User: How does this 94-residue minibinder sit on its target, a jacalin-type lectin domain-containing protein from Triticum?

Target: MSKPVKIGPWGGDGGEPRDIEYTPFALVGVAVRSGDAINGVRFTYVDTSGNLHEEEWGGSEAEKFEELLLQELEYVEEISGTYGSPPESYVTSLELVTNKGRTIRGGTAGSGGSFNVPLVSARIIGFFGAAGTTYIDSFGIYVGFAA

Starting design: DLVPYFIYRFYKLAMFIMSEMSKLLSKKEQKEVAKELLKAAEDFSKKLQEINAAGKNVEEEMEKARQEAIKTLIDIIKEFGVEKVIEKVYKFLQ

Advisor: It lays its first helix across the target's strands and adjoining loops, including Phe25, Val28, Val46 and Leu52. Binder Arg66 in helix 3 and Phe92 in helix 4 reach the loop carrying target Glu72. All structures and binding effects here are computed estimates, untested by experiment. Each mutant is compared with the parent sequence, meaning the best design so far.

User: Should binder replacement Tyr11Met be considered a downgrade?

Advisor: Yes, a large predicted downgrade. Tyr11 in helix 1 rests against target Leu52, whereas the mutant cannot be placed reliably. A flexible methionine may be a poor substitute for the broad ring.

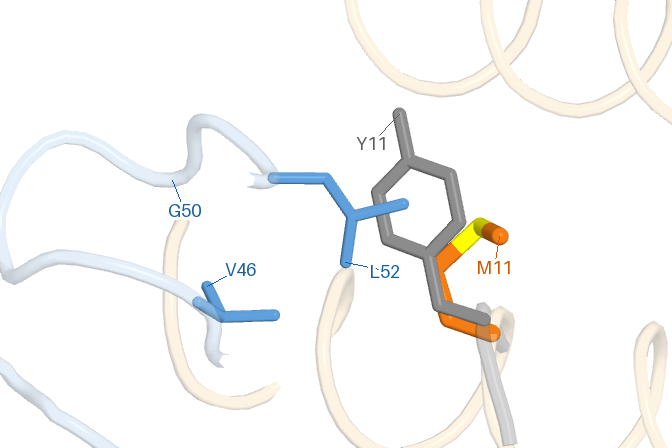
Tyr11Met, with the old side chain gray, the new one orange, and target Val46, Gly50 and Leu52 blue. Here and below, any dashes link polar atoms that lie close in one sampled model; a bond that most other predictions lack is treated as absent in the text.

User: Which binds more strongly, Lys12Ala+Leu73Val or the parent sequence?

Advisor: The parent sequence, by a wide predicted margin. Lys12 lies against target Val28 and Leu70 and hydrogen-bonds to the backbone of Gln71 and Glu74. Binder Leu73, in helix 3, has no steady target contact. The mutant's placement is uncertain; losing the lysine is a plausible cause, but neither replacement is isolated.

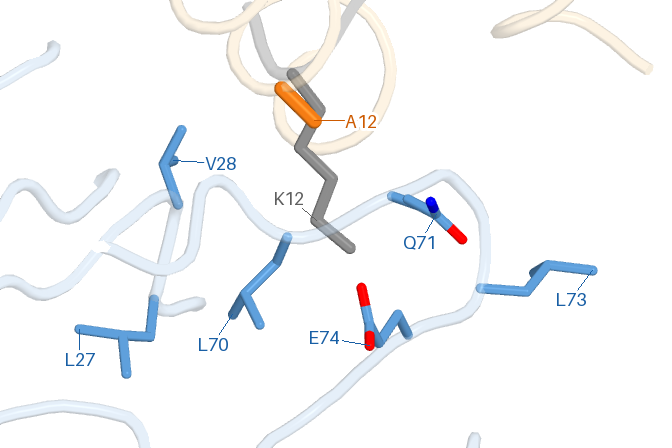
Lys12Ala near target Val28, Leu70, Gln71 and Glu74.

User: Is binding lost with Pro4Asp+Phe92Leu?

Advisor: Yes, predicted binding declines sharply. In the parent sequence, Pro4 meets target Phe25 and Thr48, while Phe92 covers target Gln71 and Glu72. No dependable arrangement emerges for the mutant, and either replacement could be responsible.

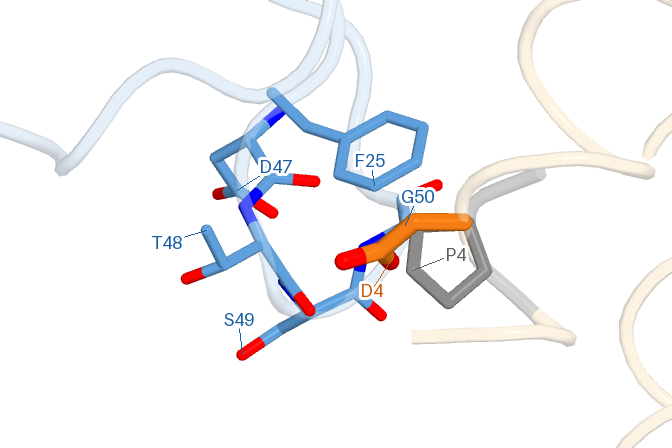
Pro4Asp, overlaid on the earlier design's pose, near target Phe25 and Thr48.

User: Is Lys12Asn a downgrade?

Advisor: Yes, a severe one in the predictions, with no clear binding position. Asparagine is probably too short and polar to replace lysine's hydrocarbon stem against target Val28 and Leu70.

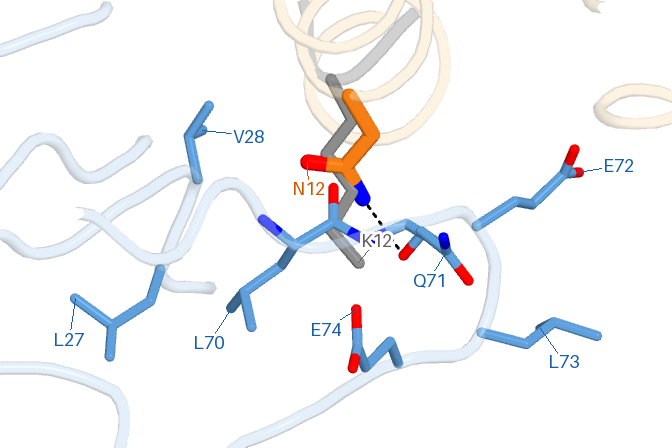
Lys12Asn beside target Val28, Leu70, Gln71 and Glu74.

User: How does Phe16Ile rank against the parent sequence?

Advisor: The mutant is predicted to bind more strongly. Phe16 in helix 1 has no consistent partner, but isoleucine nestles against target Leu69, and binder Arg9 adds close contact to its salt bridge with target Glu72. The compact, branched side chain seems to fit better beside leucine. Phe16Ile is carried forward.

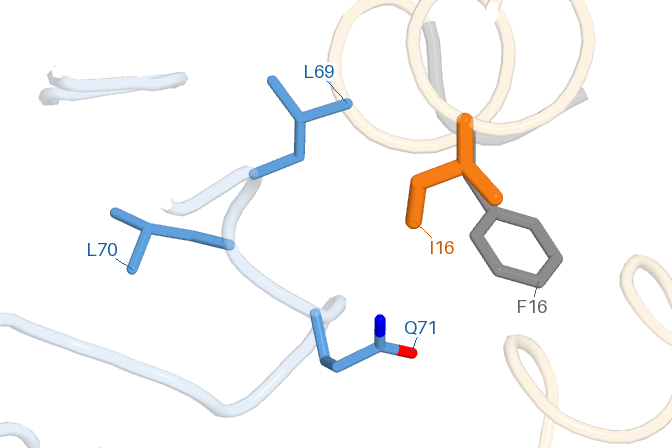
Phe16Ile beside target Leu69, Leu70 and Gln71.

User: Does Tyr8Ala cost binding?

Advisor: Yes, modelled binding falls steeply. Tyr8 in helix 1 spans target Phe25, Ala26 and Val46, and the mutant has no trustworthy placement. This parent sequence apparently depends on that hydrophobic coverage.

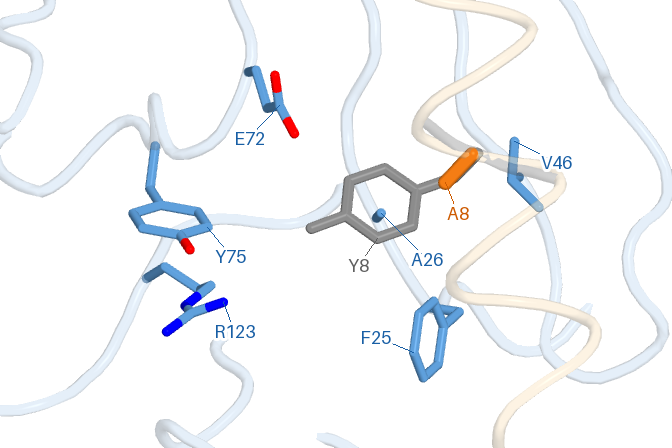
Tyr8Ala facing target Phe25, Ala26 and Val46.

User: With Ile16 present, is Lys12Asn a downgrade?

Advisor: Yes, again a large predicted downgrade. Lysine's contacts with target Val28, Leu70, Gln71 and Glu74 give way to an unresolved interface, so Ile16 does not appear to compensate.

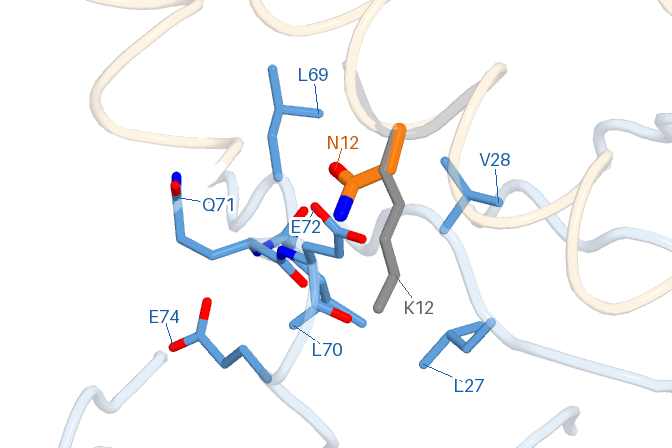
Lys12Asn, overlaid on the earlier design's pose, near target Val28, Leu69 and Leu70.

User: Which is stronger, Ile7Met or the parent sequence?

Advisor: The mutant is expected to bind more strongly. Both side chains sit against target Gly50 from helix 1, so the contacts do not explain the gain. Flexible methionine may settle better over the backbone that glycine leaves exposed. Ile7Met is kept.

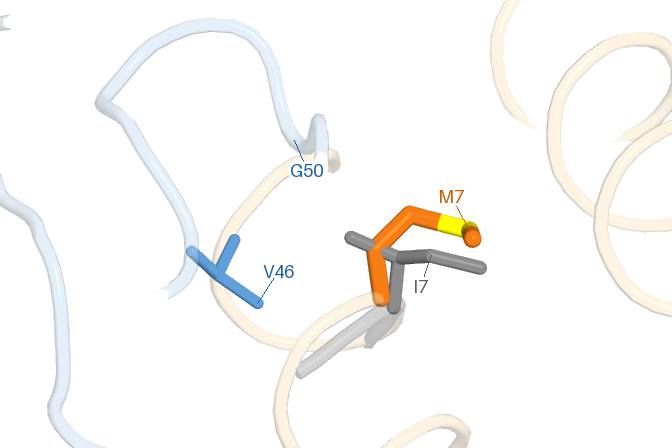
Ile7Met near target Val46 and Gly50.

User: Is binding lost with Lys12Leu+Phe92Asn?

Advisor: No, predicted binding is preserved. Leu12 keeps the contacts with target Val28 and Leu70 without lysine's hydrogen bonds, while Asn92 only grazes target Gln71 and Glu72. This suggests that nonpolar contact matters most at position 12, though the paired replacements could mask each other's effects. The parent sequence stays.

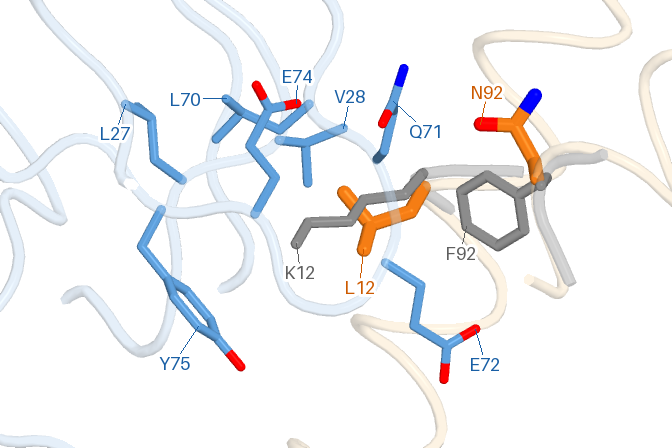
Lys12Leu+Phe92Asn with target Val28, Leu70, Gln71 and Glu72.

User: Should Phe92Met count as a downgrade?

Advisor: Yes, it is a predicted downgrade. Methionine only brushes target Gln71 and Glu72, where the ring rested. Binder Ile16 gains contact with target Gln71, but target Glu72 loses its packing with binder Arg9 and its salt bridge with binder Arg66. Those indirect losses may matter, since Asn92 is tolerated alongside Leu12.

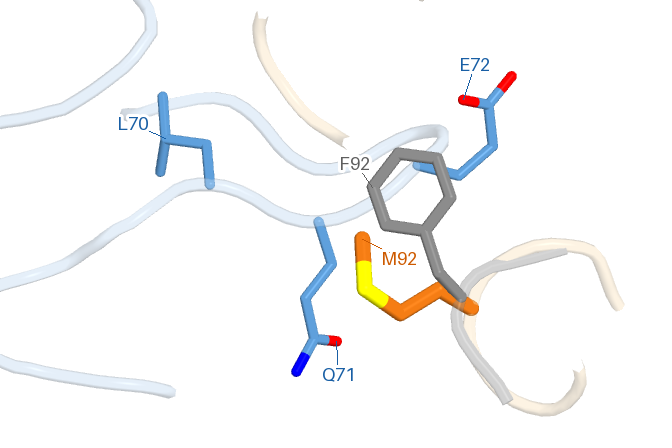
Phe92Met near target Leu70, Gln71 and Glu72.

User: Where does Ser19Lys rank against the parent sequence?

Advisor: They look equivalent in predicted binding. Ser19 in helix 1 hardly reaches target Leu69; lysine lies against it and forms a salt bridge with target Glu67. The cost of desolvating and ordering lysine may cancel the benefit. The parent sequence is unchanged.

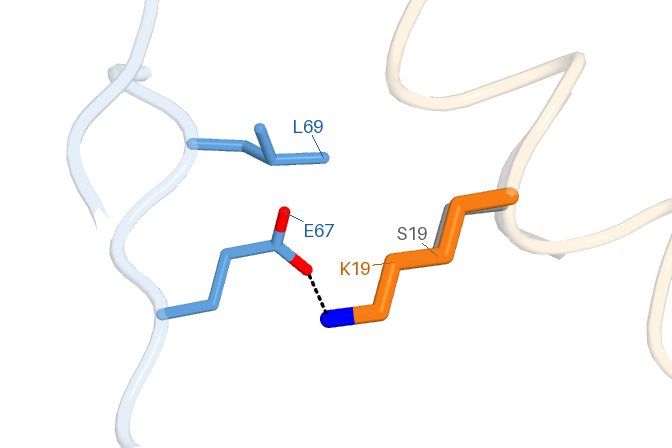
Ser19Lys beside target Glu67 and Leu69.

User: Does binding suffer with Tyr11Arg?

Advisor: Yes, computed binding declines. Arginine retains tyrosine's contacts with target Val46 and Leu52, adds Asn51, and hydrogen-bonds to the target's Gly50 backbone. Taken with Tyr11Met, this suggests the patch prefers an aromatic ring to a flexible chain, even one making extra contacts.

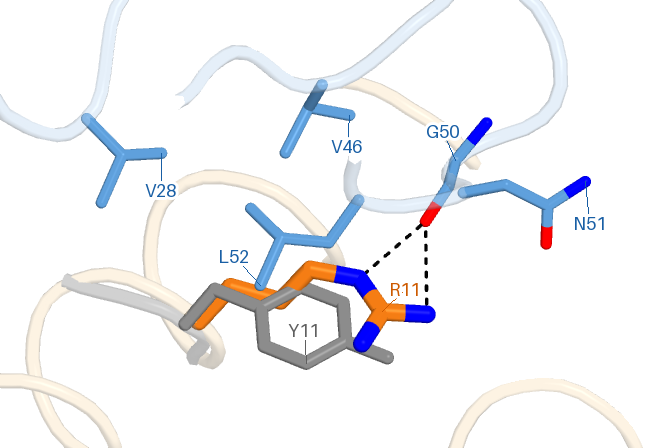
Tyr11Arg with target Val46, Gly50, Asn51 and Leu52.

User: Is Pro4Ser a step down?

Advisor: Yes, it is predicted to be. Serine still meets target Phe25 but trades proline's packing against target Thr48 for hydrogen bonds to the backbone of Thr48 and Gly50. Binder Arg9 also fits less closely against target Glu72. Proline's rigid, nonpolar ring may suit the start of helix 1 better.

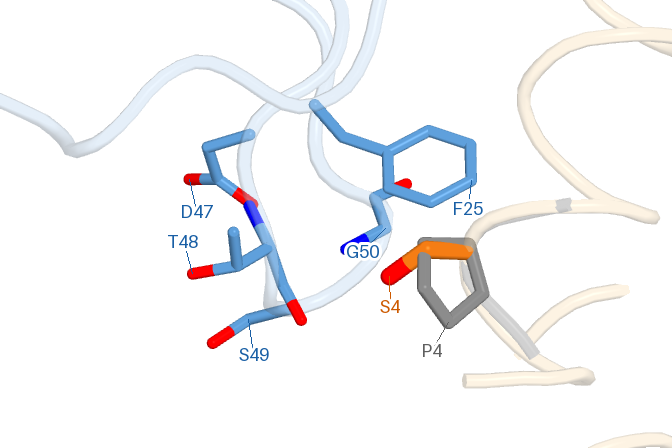
Pro4Ser near target Phe25, Thr48 and Gly50.

User: Which binds more strongly, Arg66Phe or the parent sequence?

Advisor: The parent sequence, according to the predictions. Phenylalanine gives up the salt bridge to target Glu72 and finds no lasting partner, while binder Arg9 loses its packing against that glutamate. Positive charge seems useful here.

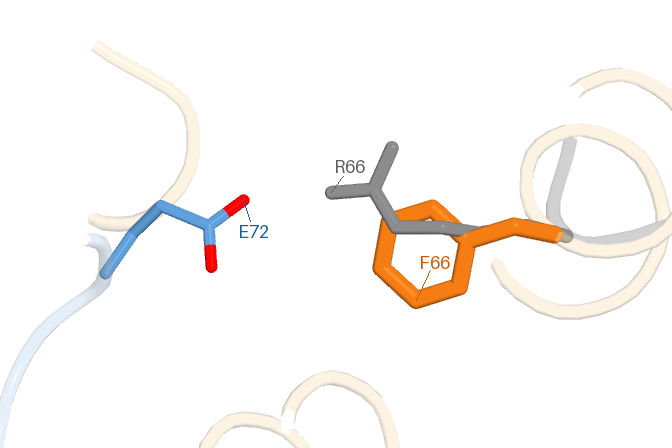
Arg66Phe with target Glu72.

User: Is binding lost with Met7Val+Tyr8Arg?

Advisor: Yes, predicted binding drops greatly. Met7 covers target Gly50 and Tyr8 covers target Phe25, Ala26 and Val46, but the mutant has no reliable placement. Charge on that hydrophobic patch could hurt, as could valine's shorter reach; their effects cannot be separated.

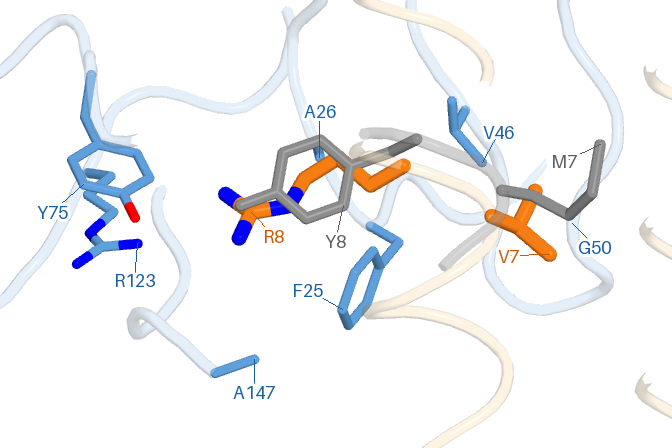
Met7Val+Tyr8Arg near target Phe25, Ala26, Val46 and Gly50.

User: Should Tyr8Ala+Ser19Lys be considered a downgrade?

Advisor: No, it is a predicted upgrade. Ala8 keeps only target Val46 among tyrosine's partners, while Lys19 replaces serine's glancing contact with packing against target Leu69 and a salt bridge to Glu67. Separately, Ser19Lys is neutral and Tyr8Ala is very harmful, although that alanine mutant lacks Met7. Support from Lys19, Met7 or both may let the helix benefit from a smaller residue at position 8. Both replacements are carried forward.

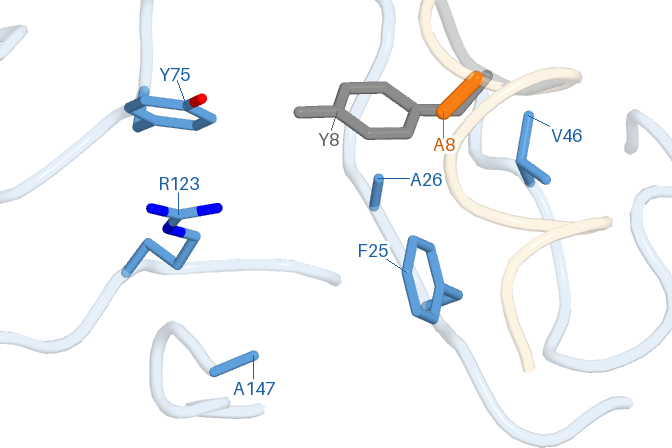
Tyr8Ala beside target Phe25, Ala26 and Val46.

User: How does Met7Ser rank against the parent sequence?

Advisor: The parent sequence has stronger modelled binding. Serine still touches target Gly50 and adds a hydrogen bond to its backbone, while binder Ser45 and Gln49 bond to the backbone of target Gly50 and Ser49, respectively. However, binder Met15 loses target Leu69, and binder Arg66 loses its salt bridge to target Glu72. The new polar contacts apparently cannot repay those losses.

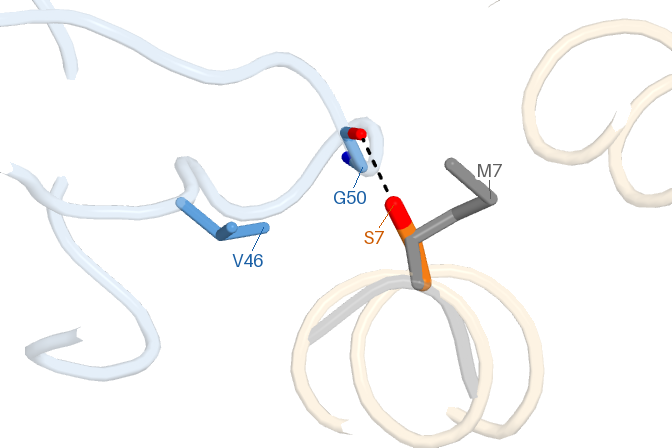
Met7Ser near target Val46 and Gly50.

User: Does Val3Leu cost any binding?

Advisor: No, binding is expected to hold about level. Val3, early in helix 1, skims target Ser49, and leucine only skims target Ser49 and Gly50. The position seems peripheral, and valine stays.

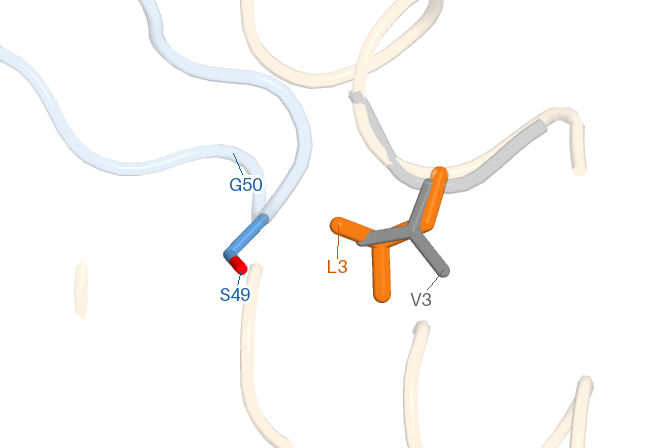
Val3Leu near target Ser49 and Gly50.

User: Which design is best overall?

Advisor: The one carrying Ile7Met+Tyr8Ala+Phe16Ile+Ser19Lys, which has a confidently modelled interface and is predicted to bind far better than the start.

Final design: DLVPYFMARFYKLAMIIMKEMSKLLSKKEQKEVAKELLKAAEDFSKKLQEINAAGKNVEEEMEKARQEAIKTLIDIIKEFGVEKVIEKVYKFLQ

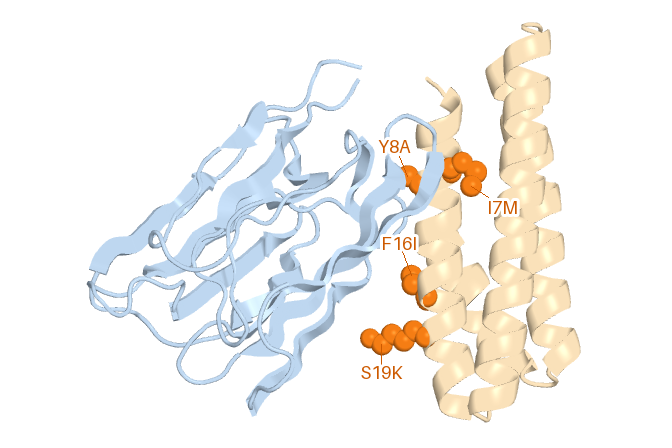
The whole final complex, with the target pale blue, the binder pale orange, and side chains that differ from the start as orange spheres.

User: What does this target want from a binder?

Advisor: The predictions favor a first helix with well-fitted nonpolar contacts: Pro4 against target Phe25 and Thr48, Met7 over target Gly50, aromatic Tyr11 on target Val46 and Leu52, and Ile16 beside target Leu69. Position 12 appears to need enough hydrocarbon to reach target Val28 and Leu70, which lysine supplies, as does leucine in one paired mutant. Binder Tyr5 and Met15 also line the interface, though no mutant probes them.

Around that core, they favor binder Arg9 and Arg66 pairing with target Glu72, with Phe92 alongside. A small Ala8 is favored only in the design that also has Met7 and Lys19, the latter reaching target Glu67.

They argue against short side chains at position 12, methionine or arginine at 11, serine at 4 or 7, methionine at 92, and removing the charge at 66. Extra hydrogen bonds alone do not ensure better predicted binding, and a replacement's value can depend on the sequence around it.